# A nanobody against a polymer-forming cytoskeletal protein of Clostridium botulinum

The target was a polymer-forming cytoskeletal protein from Clostridium botulinum, or possibly one domain of it. The site spanned several strands and their neighbouring loops, a surface rich in isoleucine and glycine with polar and charged residues among them.

Target sequence: MLKGVINVIIDDKYMINESIKENIEVIKEGQLEIHGILTGDIYLKDNASLEHHGIINGSIYLYDNSKATLHGTINGDVINKGGTLEILGIVDEKVININGKTIINKDAIVGKERYIETVEL

Starting nanobody sequence: EVQLLESGGGEVQPGGSLRLSCAASGFTIDGKMSSWYRQAPGKQREWVSTINPYGRTYYAESVKGRFTISRDNAKNTLYLQMSSLRAEDTAVYYCATFEVNRDRDRDADDFDYWGQGTLVTVKP

This is the structural model for those sequences.
Amino acid sequence: MLKGVINVIIDDKYMINESIKENIEVIKEGQLEIHGILTGDIYLKDNASLEHHGIINGSIYLYDNSKATLHGTINGDVINKGGTLEILGIVDEKVININGKTIINKDAIVGKERYIETVEL
Amino acid sequence: EVQLLESGGGEVQPGGSLRLSCAASGFTIDGKMSSWYRQAPGKQREWVSTINPYGRTYYAESVKGRFTISRDNAKNTLYLQMSSLRAEDTAVYYCATFEVNRDRDRDADDFDYWGQGTLVTVKP
């Protein structure tokens, strides 16, 4: 799988219930739910949304007006460039707020740090 | 050989309870992601609940507060405790377990294992 190359474009409601290897772009108010395992990067654009309860081996990028609610595990970075991001699970690497709203909830783990209270970055 | 075997399905009255079991053999469920899915007649398979490698649990909105996923590592068994059952919970329930390659080698394969299903019928 080539890094950074978009393999799948989603513009509707789509659910990943199994193990797949894809770089995914969600556009046009598309709604992605992940309950299985995704190996690849996710790009959320054009008011797209992500609900995650599985495992992502890769990084997540939020662009303007996108939304992500991350209950599951991310083995990678989560980079907010203008969306609304809520971290409730585990992010192995970094959560970076460049623009937009980023909330790290109580009991979330980012890197090796467990948050004892909810924090807005 | 790898196997997941569901049991505990059956008929129940509305408001009743059942406990589903999913016994794993040929691999260890400890440290893996395990899930329950269900498929009602004429519908697509839908996600019900997940327990991740670290023991955190997640639920579909339709079952939150009524179902509880758990794992007994000593018995190598995944459970789904169902309560306050409704007619819309009638389905074949499947367990799944996912093996994850954590070294981030994108050429390495992930594996998913599925059970055969167990029928749950909630009477009208």
């Amino acid at each position: 799988m080539l890094k950074g190359v978009i393999n799948v474009i989603i513009d509707d409601k789509y659910m990943i219930n199994e193990s797949i290897k894809e770089n995914i772009e969600v556009i046009k108010e598309g709604q992605l739910e992940i309950h299985g395992i995704l190996t690849g990067d996710i790009y959320l654009k054009d008011n797209a949304s992500l609900e995650h309860h599985g495992i992502i081996n890769g990084s997540i990028y939020l662009y303007d007006n996108s939304k992500a609610t991350l209950h599951g595990t991310i083995n990678g970075d989560v980079i907010n460039k203008g969306g609304t991001l809520e971290i409730l699970g585990i992010v192995d690497e970094k959560v970076i707020n460049i623009n937009g709203k980023t909330i790290i909830n109580k009991d979330a783990i980012v890197g090796k740090e467990r948050y004892i209270e909810t924090v807005e970055l | 050989e790898v196997q997941l075997l569901e049991s505990g399905g059956g008929e129940v009255q509305p408001g009743g309870s059942l406990r589903l079991s999913c016994a794993a053999s040929g691999f260890t469920i400890d440290g893996k992601m395990s899930s329950w899915y269900r498929q009602a007649p004429g519908k697509q398979r839908e996600w019900v609940s997940t327990i991740n490698p670290y023991g955190r649990t997640y639920y579909a909105e339709s079952v939150k507060g009524r179902f509880t996923i758990s794992r007994d590592n000593a018995k190598n068994t995944l459970y789904l405790q169902m309560s306050s059952l409704r007619a819309e919970d009638t389905a074949v329930y499947y367990c799944a377990t996912f093996e994850v390659n954590r070294d981030r080698d994108r050429d390495a394969d992930d594996f998913d294992y599925w059970g055969q299903g167990t029928l749950v019928t909630v009477k009208p």

All structures and effects on binding described here were computed, so they are plausible estimates rather than measurements. Numbering is sequential along each chain and follows no antibody scheme.

In the starting model, the binder's CDR1 residue M33 lay against target G36, G54 and I55, while framework residues Y37 and W47 met target N17 and the histidines H35 and H53, respectively. CDR2 reached target H53, H71, L88, I90 and D107. CDR3 covered target I37 and formed salt bridges with target K21, D41 and E93. Each round mutated the running best, initially this design.

## CDR2 and the charged stretch of CDR3

Round 1 changed Y to H at position 58, R to Q at position 102 and D to F at position 110, and predicted binding stayed about the same. Binder Y58 had touched target H53 and H71 and hydrogen-bonded to the H71 backbone, whereas the smaller histidine kept only the packing against H71. Position 102 lost a marginal contact with target N75, and position 110 traded a hydrogen bond to target T39 for packing against I37. The starting design remained the running best.

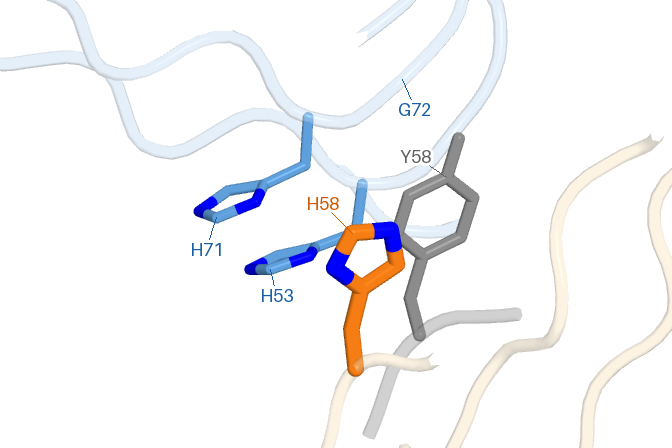
Y to H at position 58 near target H53, H71 and G72, with the old side chain gray, the new one orange and target residues blue. Each close-up shows one of several predicted models, with close polar atoms joined by dashes; the description keeps to bonds found in a majority of the models.

Round 2 combined R to Q at position 56 with D to F at position 110 and gave a poorer predicted binder. The arginine had hydrogen-bonded to the backbone of target L88 and D107, and the aspartate to target T39. The variant could not be placed reliably, leaving its contacts unknown.

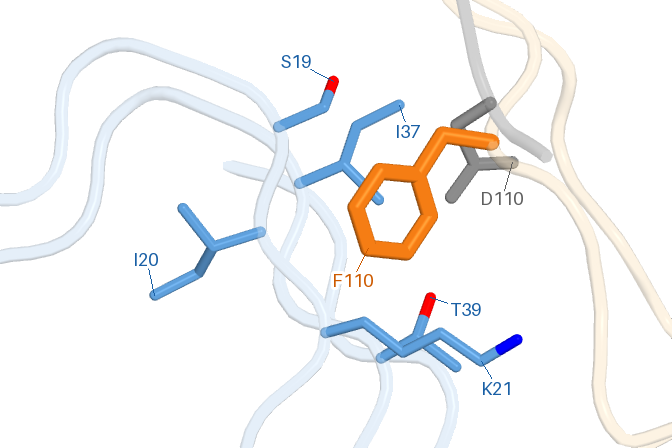
D to F at position 110, with target S19, I20, K21, I37 and T39.

In round 3, F to Y at position 98, V to L at position 100 and D to N at position 109 weakened the modelled interaction. Binder F98 and V100 had both rested on target I37, and binder D109 had paired with target K21. Added bulk or the lost charge may have been responsible, but the variant's position was too uncertain to tell.

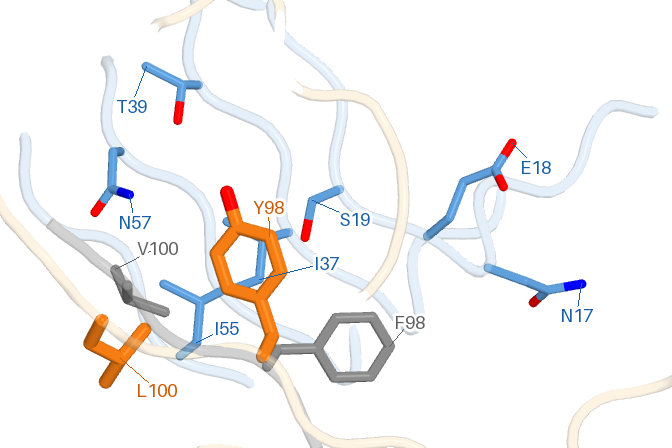
F to Y at position 98 and V to L at position 100, laid onto the earlier pose near target E18, I37 and I55.

Round 4 introduced R to H at position 104 and R to I at position 106, which were predicted to impair binding. Binder R104 had touched target N75 and formed a salt bridge with E93, while binder R106 had touched target K3 and paired with D41. No dependable arrangement emerged, though neither a mostly neutral histidine nor an isoleucine would be expected to sustain those ion pairs.

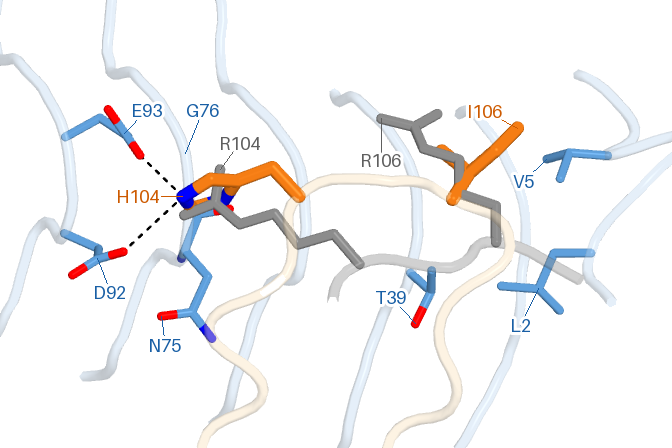
R to H at position 104 and R to I at position 106, with target residues including L2, T39, N75 and E93.

Round 5 changed Y to H at position 58, R to Q at position 102 and A to D at position 108, and the modelled interaction became much stronger. The binder shifted on the target. Where its R102 had only grazed target N75, Q102 hydrogen-bonded to target S19 and lay against I37, a mixed setting suited to a neutral amide. Binder H58 again kept only its packing against target H71. Elsewhere, binder R56 gained contact with target I90, and binder V100 and D103 gained backbone hydrogen bonds to target N57 and K21, respectively.

Binder A108 had brushed target K21, but D108 had no lasting partner, so the contacts did not explain its role. The other two mutations had also appeared in round 1, which suggested that their effect depended on the rest of CDR3. All three were carried forward in the new running best.

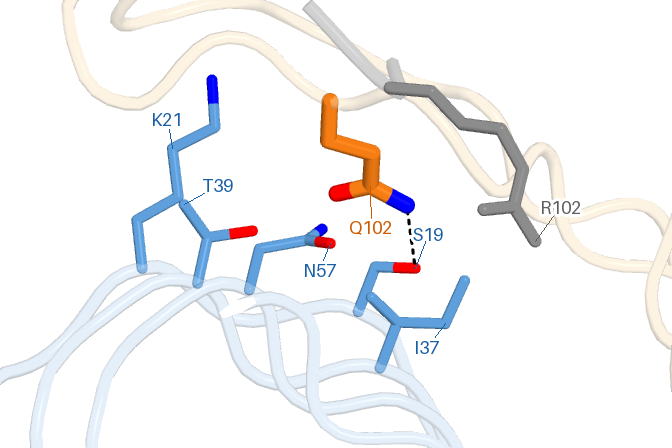
R to Q at position 102, with the old binder laid onto the new pose beside target S19, K21, I37, T39 and N57.

## CDR3 over target S19, I37 and I55

Round 6 made three mutations, P to L at position 53, F to H at position 98 and V to L at position 100, and produced a far poorer predicted binder. In the running best, binder P53 and V100 both touched target I55, and binder F98 lay against target E18 and I37. Two leucines may have crowded I55, and histidine offered a smaller, more polar ring, but there was no trustworthy pose to confirm either idea.

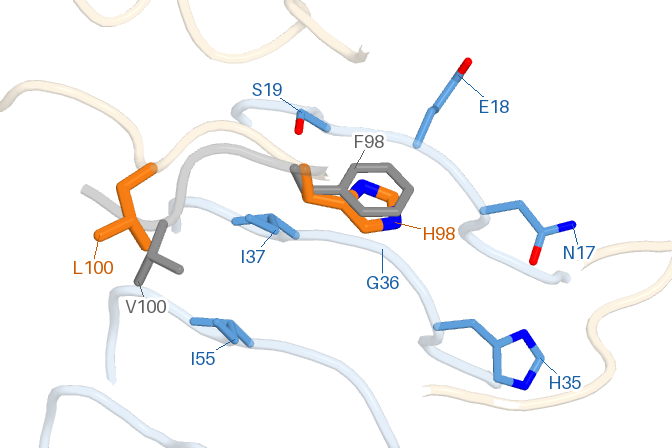
F to H at position 98 and V to L at position 100, laid onto the earlier pose near target E18, I37 and I55.

In round 7, Q to S at position 102 and D to E at position 103 were predicted to impair binding severely. The serine lost the glutamine's contacts with target S19 and I37 and only skimmed T39 and N57, probably because it was too short. Binder E103 lost the backbone hydrogen bond to target K21, and binder R104 came away from target M1.

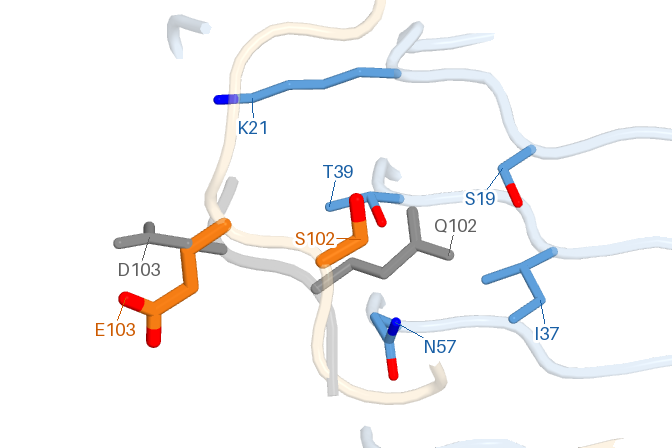
Q to S at position 102 and D to E at position 103, with target S19, K21, I37, T39 and N57.

Round 8 changed R to S at position 106 and D to G at position 112, and the modelled interaction grew much weaker. Binder R106 had made a backbone hydrogen bond to target K21, and binder D112 had hydrogen-bonded to both the backbone and side chain of target S19. Neither replacement held a contact. Binder P53, R56 and F98 also lost their packing against target I55, I90 and E18, respectively, suggesting that the disturbance spread across the interface.

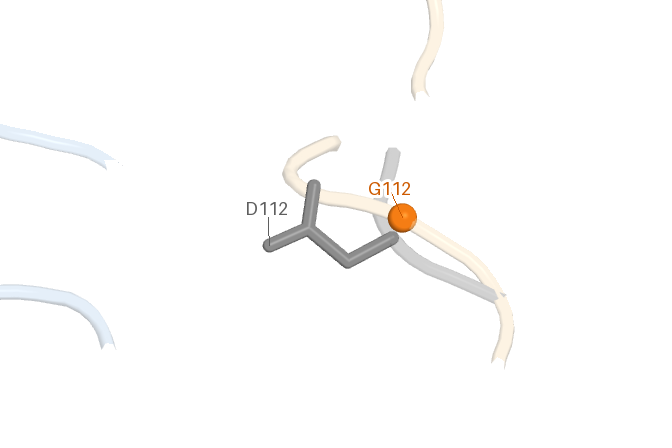
D to G at position 112, with the old binder laid onto the new pose and no target residue close enough to draw.

Round 9 brought S to N at position 35, F to I at position 98 and V to Y at position 100, yielding a much poorer predicted binder. Binder S35 had scarcely reached target H35, whereas binder F98 and V100 had covered target I37 and I55. The variant found no convincing placement. Exchanging the places of an aromatic ring and a branched side chain may have spoiled the fit over those isoleucines.

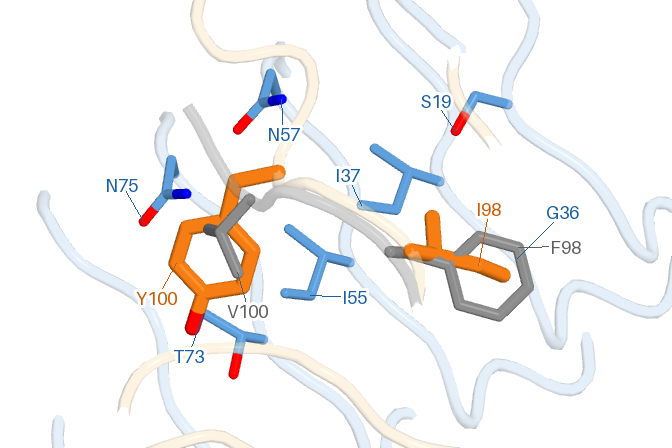
F to I at position 98 and V to Y at position 100, laid onto the earlier pose near target I37, I55 and N57.

In round 10, D to K at position 103 and D to E at position 112 greatly weakened the modelled interaction. Position 103, now reversed in charge, lost its backbone bond to target K21, perhaps because the two lysines repelled each other. The longer binder E112 still hydrogen-bonded to target S19 and touched I37, but no longer held the S19 backbone.

The binder shifted, bringing its R45, P53 and Y54 to target N17, I90 and I109, respectively. These gains apparently did not make up for the losses, which included the packing of binder M33, Y37 and P53 against target G36, N17 and I55.

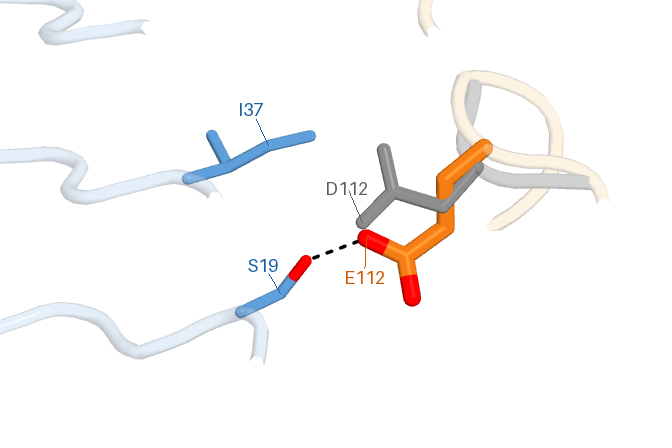
D to E at position 112, with the old binder laid onto the new pose beside target S19 and I37.

Round 11 paired E to V at position 99 with Q to G at position 102 and was predicted to impair binding sharply. Position 99 lost only a glancing contact with target I37, but glycine removed the side chain that had engaged target S19 and I37. Binder V100 also lost its packing against target I55 and its backbone bond to N57, as might happen if glycine loosened the loop.

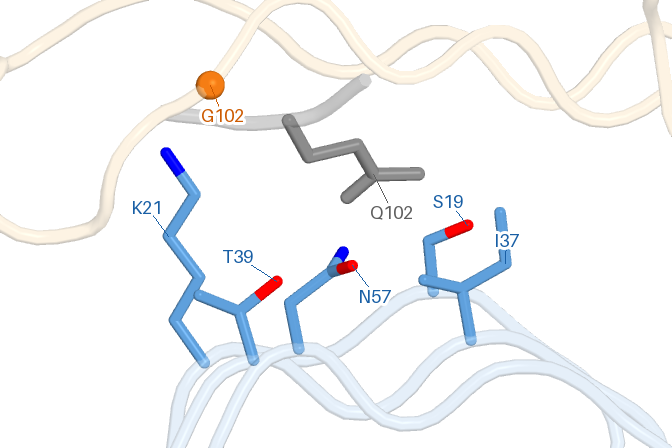
Q to G at position 102, with target S19, K21, I37, T39 and N57.

## The flanks at target D107 and K21

Round 12 changed R to S at position 56 and D to L at position 112, leaving predicted binding essentially unchanged. The arginine had bonded to the backbone of target L88 and D107 and leaned on I90, while serine hardly reached D107. Leucine gave up the hydrogen bonds to target S19 for faint contacts with N17, H35, G36 and I37. The binder sat in a different pose, and these contacts did not explain why the losses were tolerated. The running best was retained.

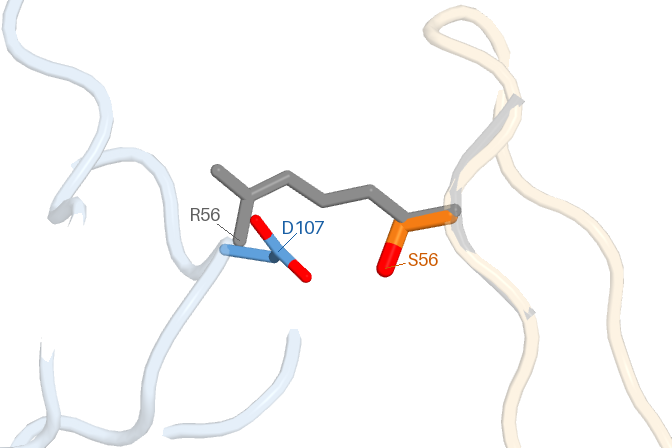
R to S at position 56, with the old binder laid onto the new pose beside target D107.

In round 13, H to Y at position 58 and Q to R at position 102 restored two starting residues and gave a poorer predicted binder. The tyrosine lay against target H71 and G72, but the arginine only brushed target N57, forfeiting the contacts with S19 and I37. Binder R56 also lost its bond to the target D107 backbone. Since binder D108 was still present, H58 and Q102 evidently contributed in this background, although their separate shares were unresolved.

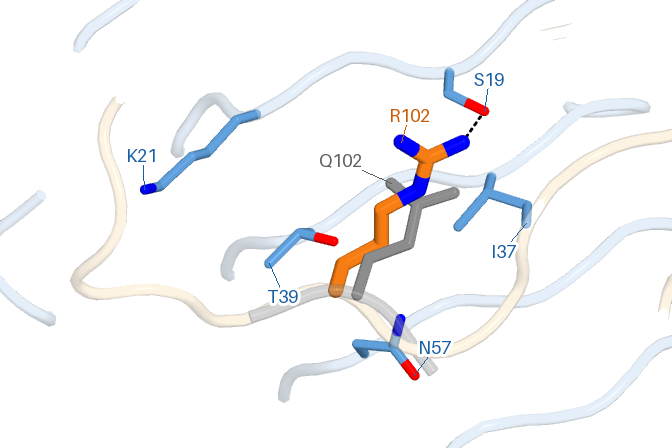
Q to R at position 102, with target S19, K21, I37, T39 and N57.

Round 14 combined F to G at position 98, R to Y at position 104 and D to N at position 109, and the modelled interaction became far weaker. In the running best, binder R104 touched target M1 and T39 and paired with D41, while binder D109 paired with target K21. The mutations removed both charges along with the ring covering target E18 and I37. No reliable pose resulted, and any of these losses could have mattered.

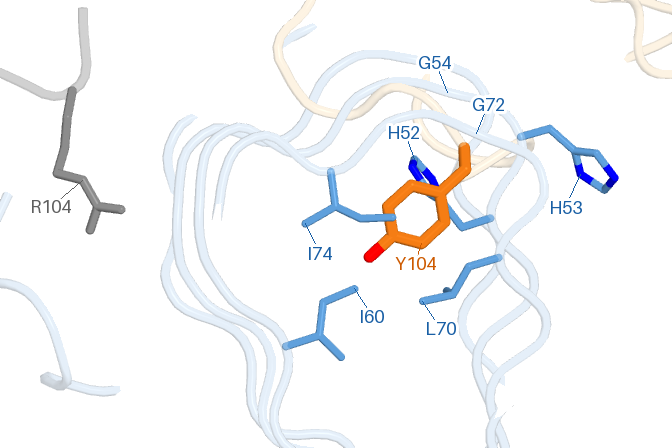
R to Y at position 104, laid onto the earlier pose, with target residues including H52, H53, G54 and G72.

In round 15, R to Q at position 104 and D to I at position 109 made a much poorer predicted binder. Its placement was again uncertain. This time binder F98 was intact, which strengthened the inference that one or both salt bridges, to target D41 and K21, supported the interface.

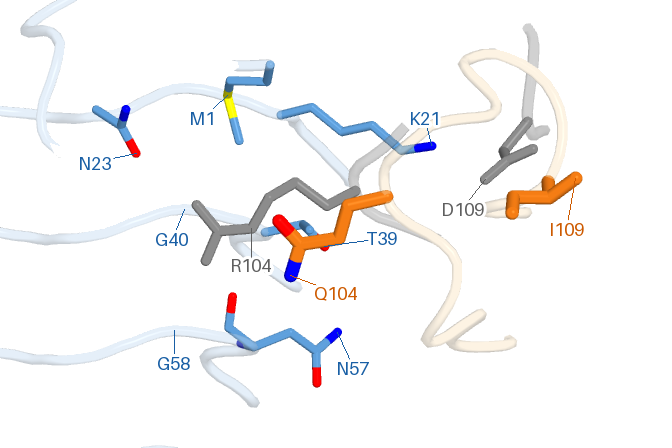
R to Q at position 104 and D to I at position 109, laid onto the earlier pose near target M1, K21 and T39.

Round 16 changed S to N at position 35 and R to G at position 56, which was predicted to impair binding greatly. Glycine could not supply the arginine's contacts with target L88, I90 and D107, and the complex had no well-defined geometry. Yet round 12 had tolerated serine at position 56, so glycine's flexibility or the larger asparagine near target H35 may have mattered more than the missing arginine.

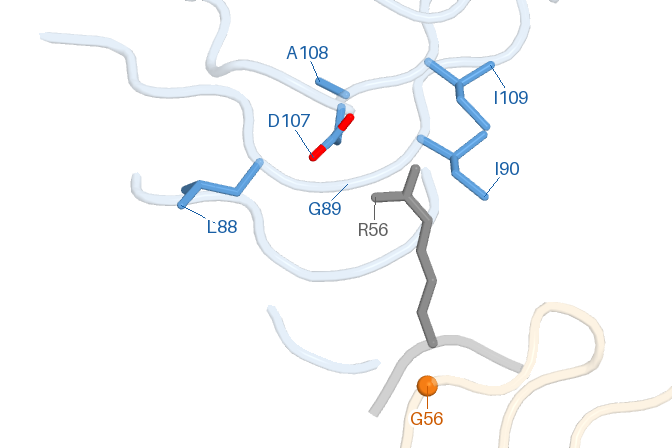
R to G at position 56, with target residues including L88, I90 and D107.

In round 17, D to F at position 110 and F to G at position 111 were predicted to improve binding. Neither original residue had a persistent target contact in the running best. Binder F110 now lay across target S19, I20 and K21, where a ring could cover backbone and the hydrocarbon part of the lysine. Binder G111 made no stable contact, and binder Q102 gained packing against target K21.

F110 had brought no net gain with other partners in rounds 1 and 2, so its fit here may have depended on the shifted pose or on the flexible glycine beside it. Both mutations were kept.

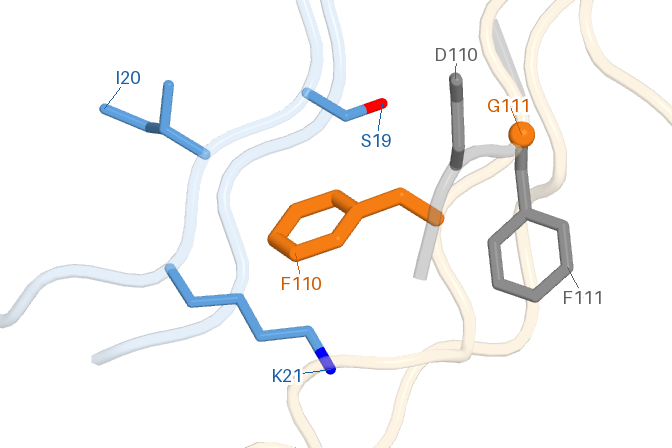
D to F at position 110 and F to G at position 111, with target S19, I20 and K21.

## The interface as a whole

The design from round 17 was the best overall, a far better predicted binder than the start, with a confidently modelled interface. It carried H58, Q102 and D108 from round 5, together with F110 and G111.

Final nanobody sequence: EVQLLESGGGEVQPGGSLRLSCAASGFTIDGKMSSWYRQAPGKQREWVSTINPYGRTHYAESVKGRFTISRDNAKNTLYLQMSSLRAEDTAVYYCATFEVNQDRDRDDDFGDYWGQGTLVTVKP

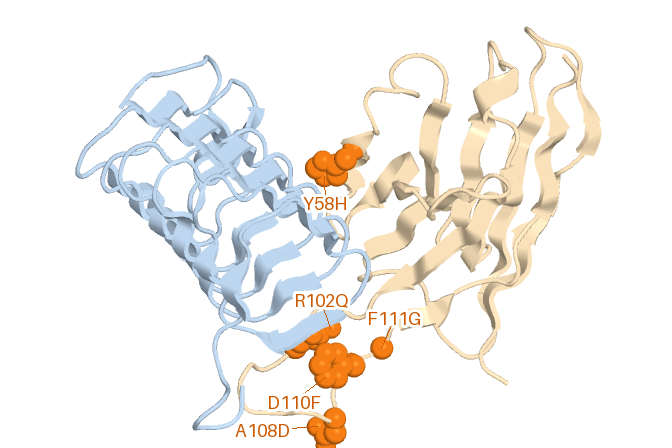
The final complex, with the target pale blue, the binder pale orange and side chains that differ from the start shown as orange spheres.

The predictions favored a close nonpolar cover over target I37 and I55, supplied by binder M33, a compact P53, an aromatic F98 and a small, branched V100. Around it, the rings of binder Y37, W47, Y54 and H58 met target N17, H35, I90 and H71, respectively. In CDR3, the favored arrangement had a neutral amide at position 102 bonding to target S19 and T39, a positive charge at 104 facing target D41, and a negative charge at 109 facing target K21. Binder D103 and R106 added backbone bonds to that lysine, and a phenylalanine at 110, followed by glycine, covered the target strand from S19 to K21.

The predictions disfavored combinations that reshaped binder positions 98 and 100, replaced Q102, neutralized 104 and 109, or put asparagine at 35. Binder R56 and D112 supplied hydrogen bonds in the favored pose, though one variant fared about as well without them in another. Because mutations always came in groups, these preferences applied more firmly to the combinations than to any single residue.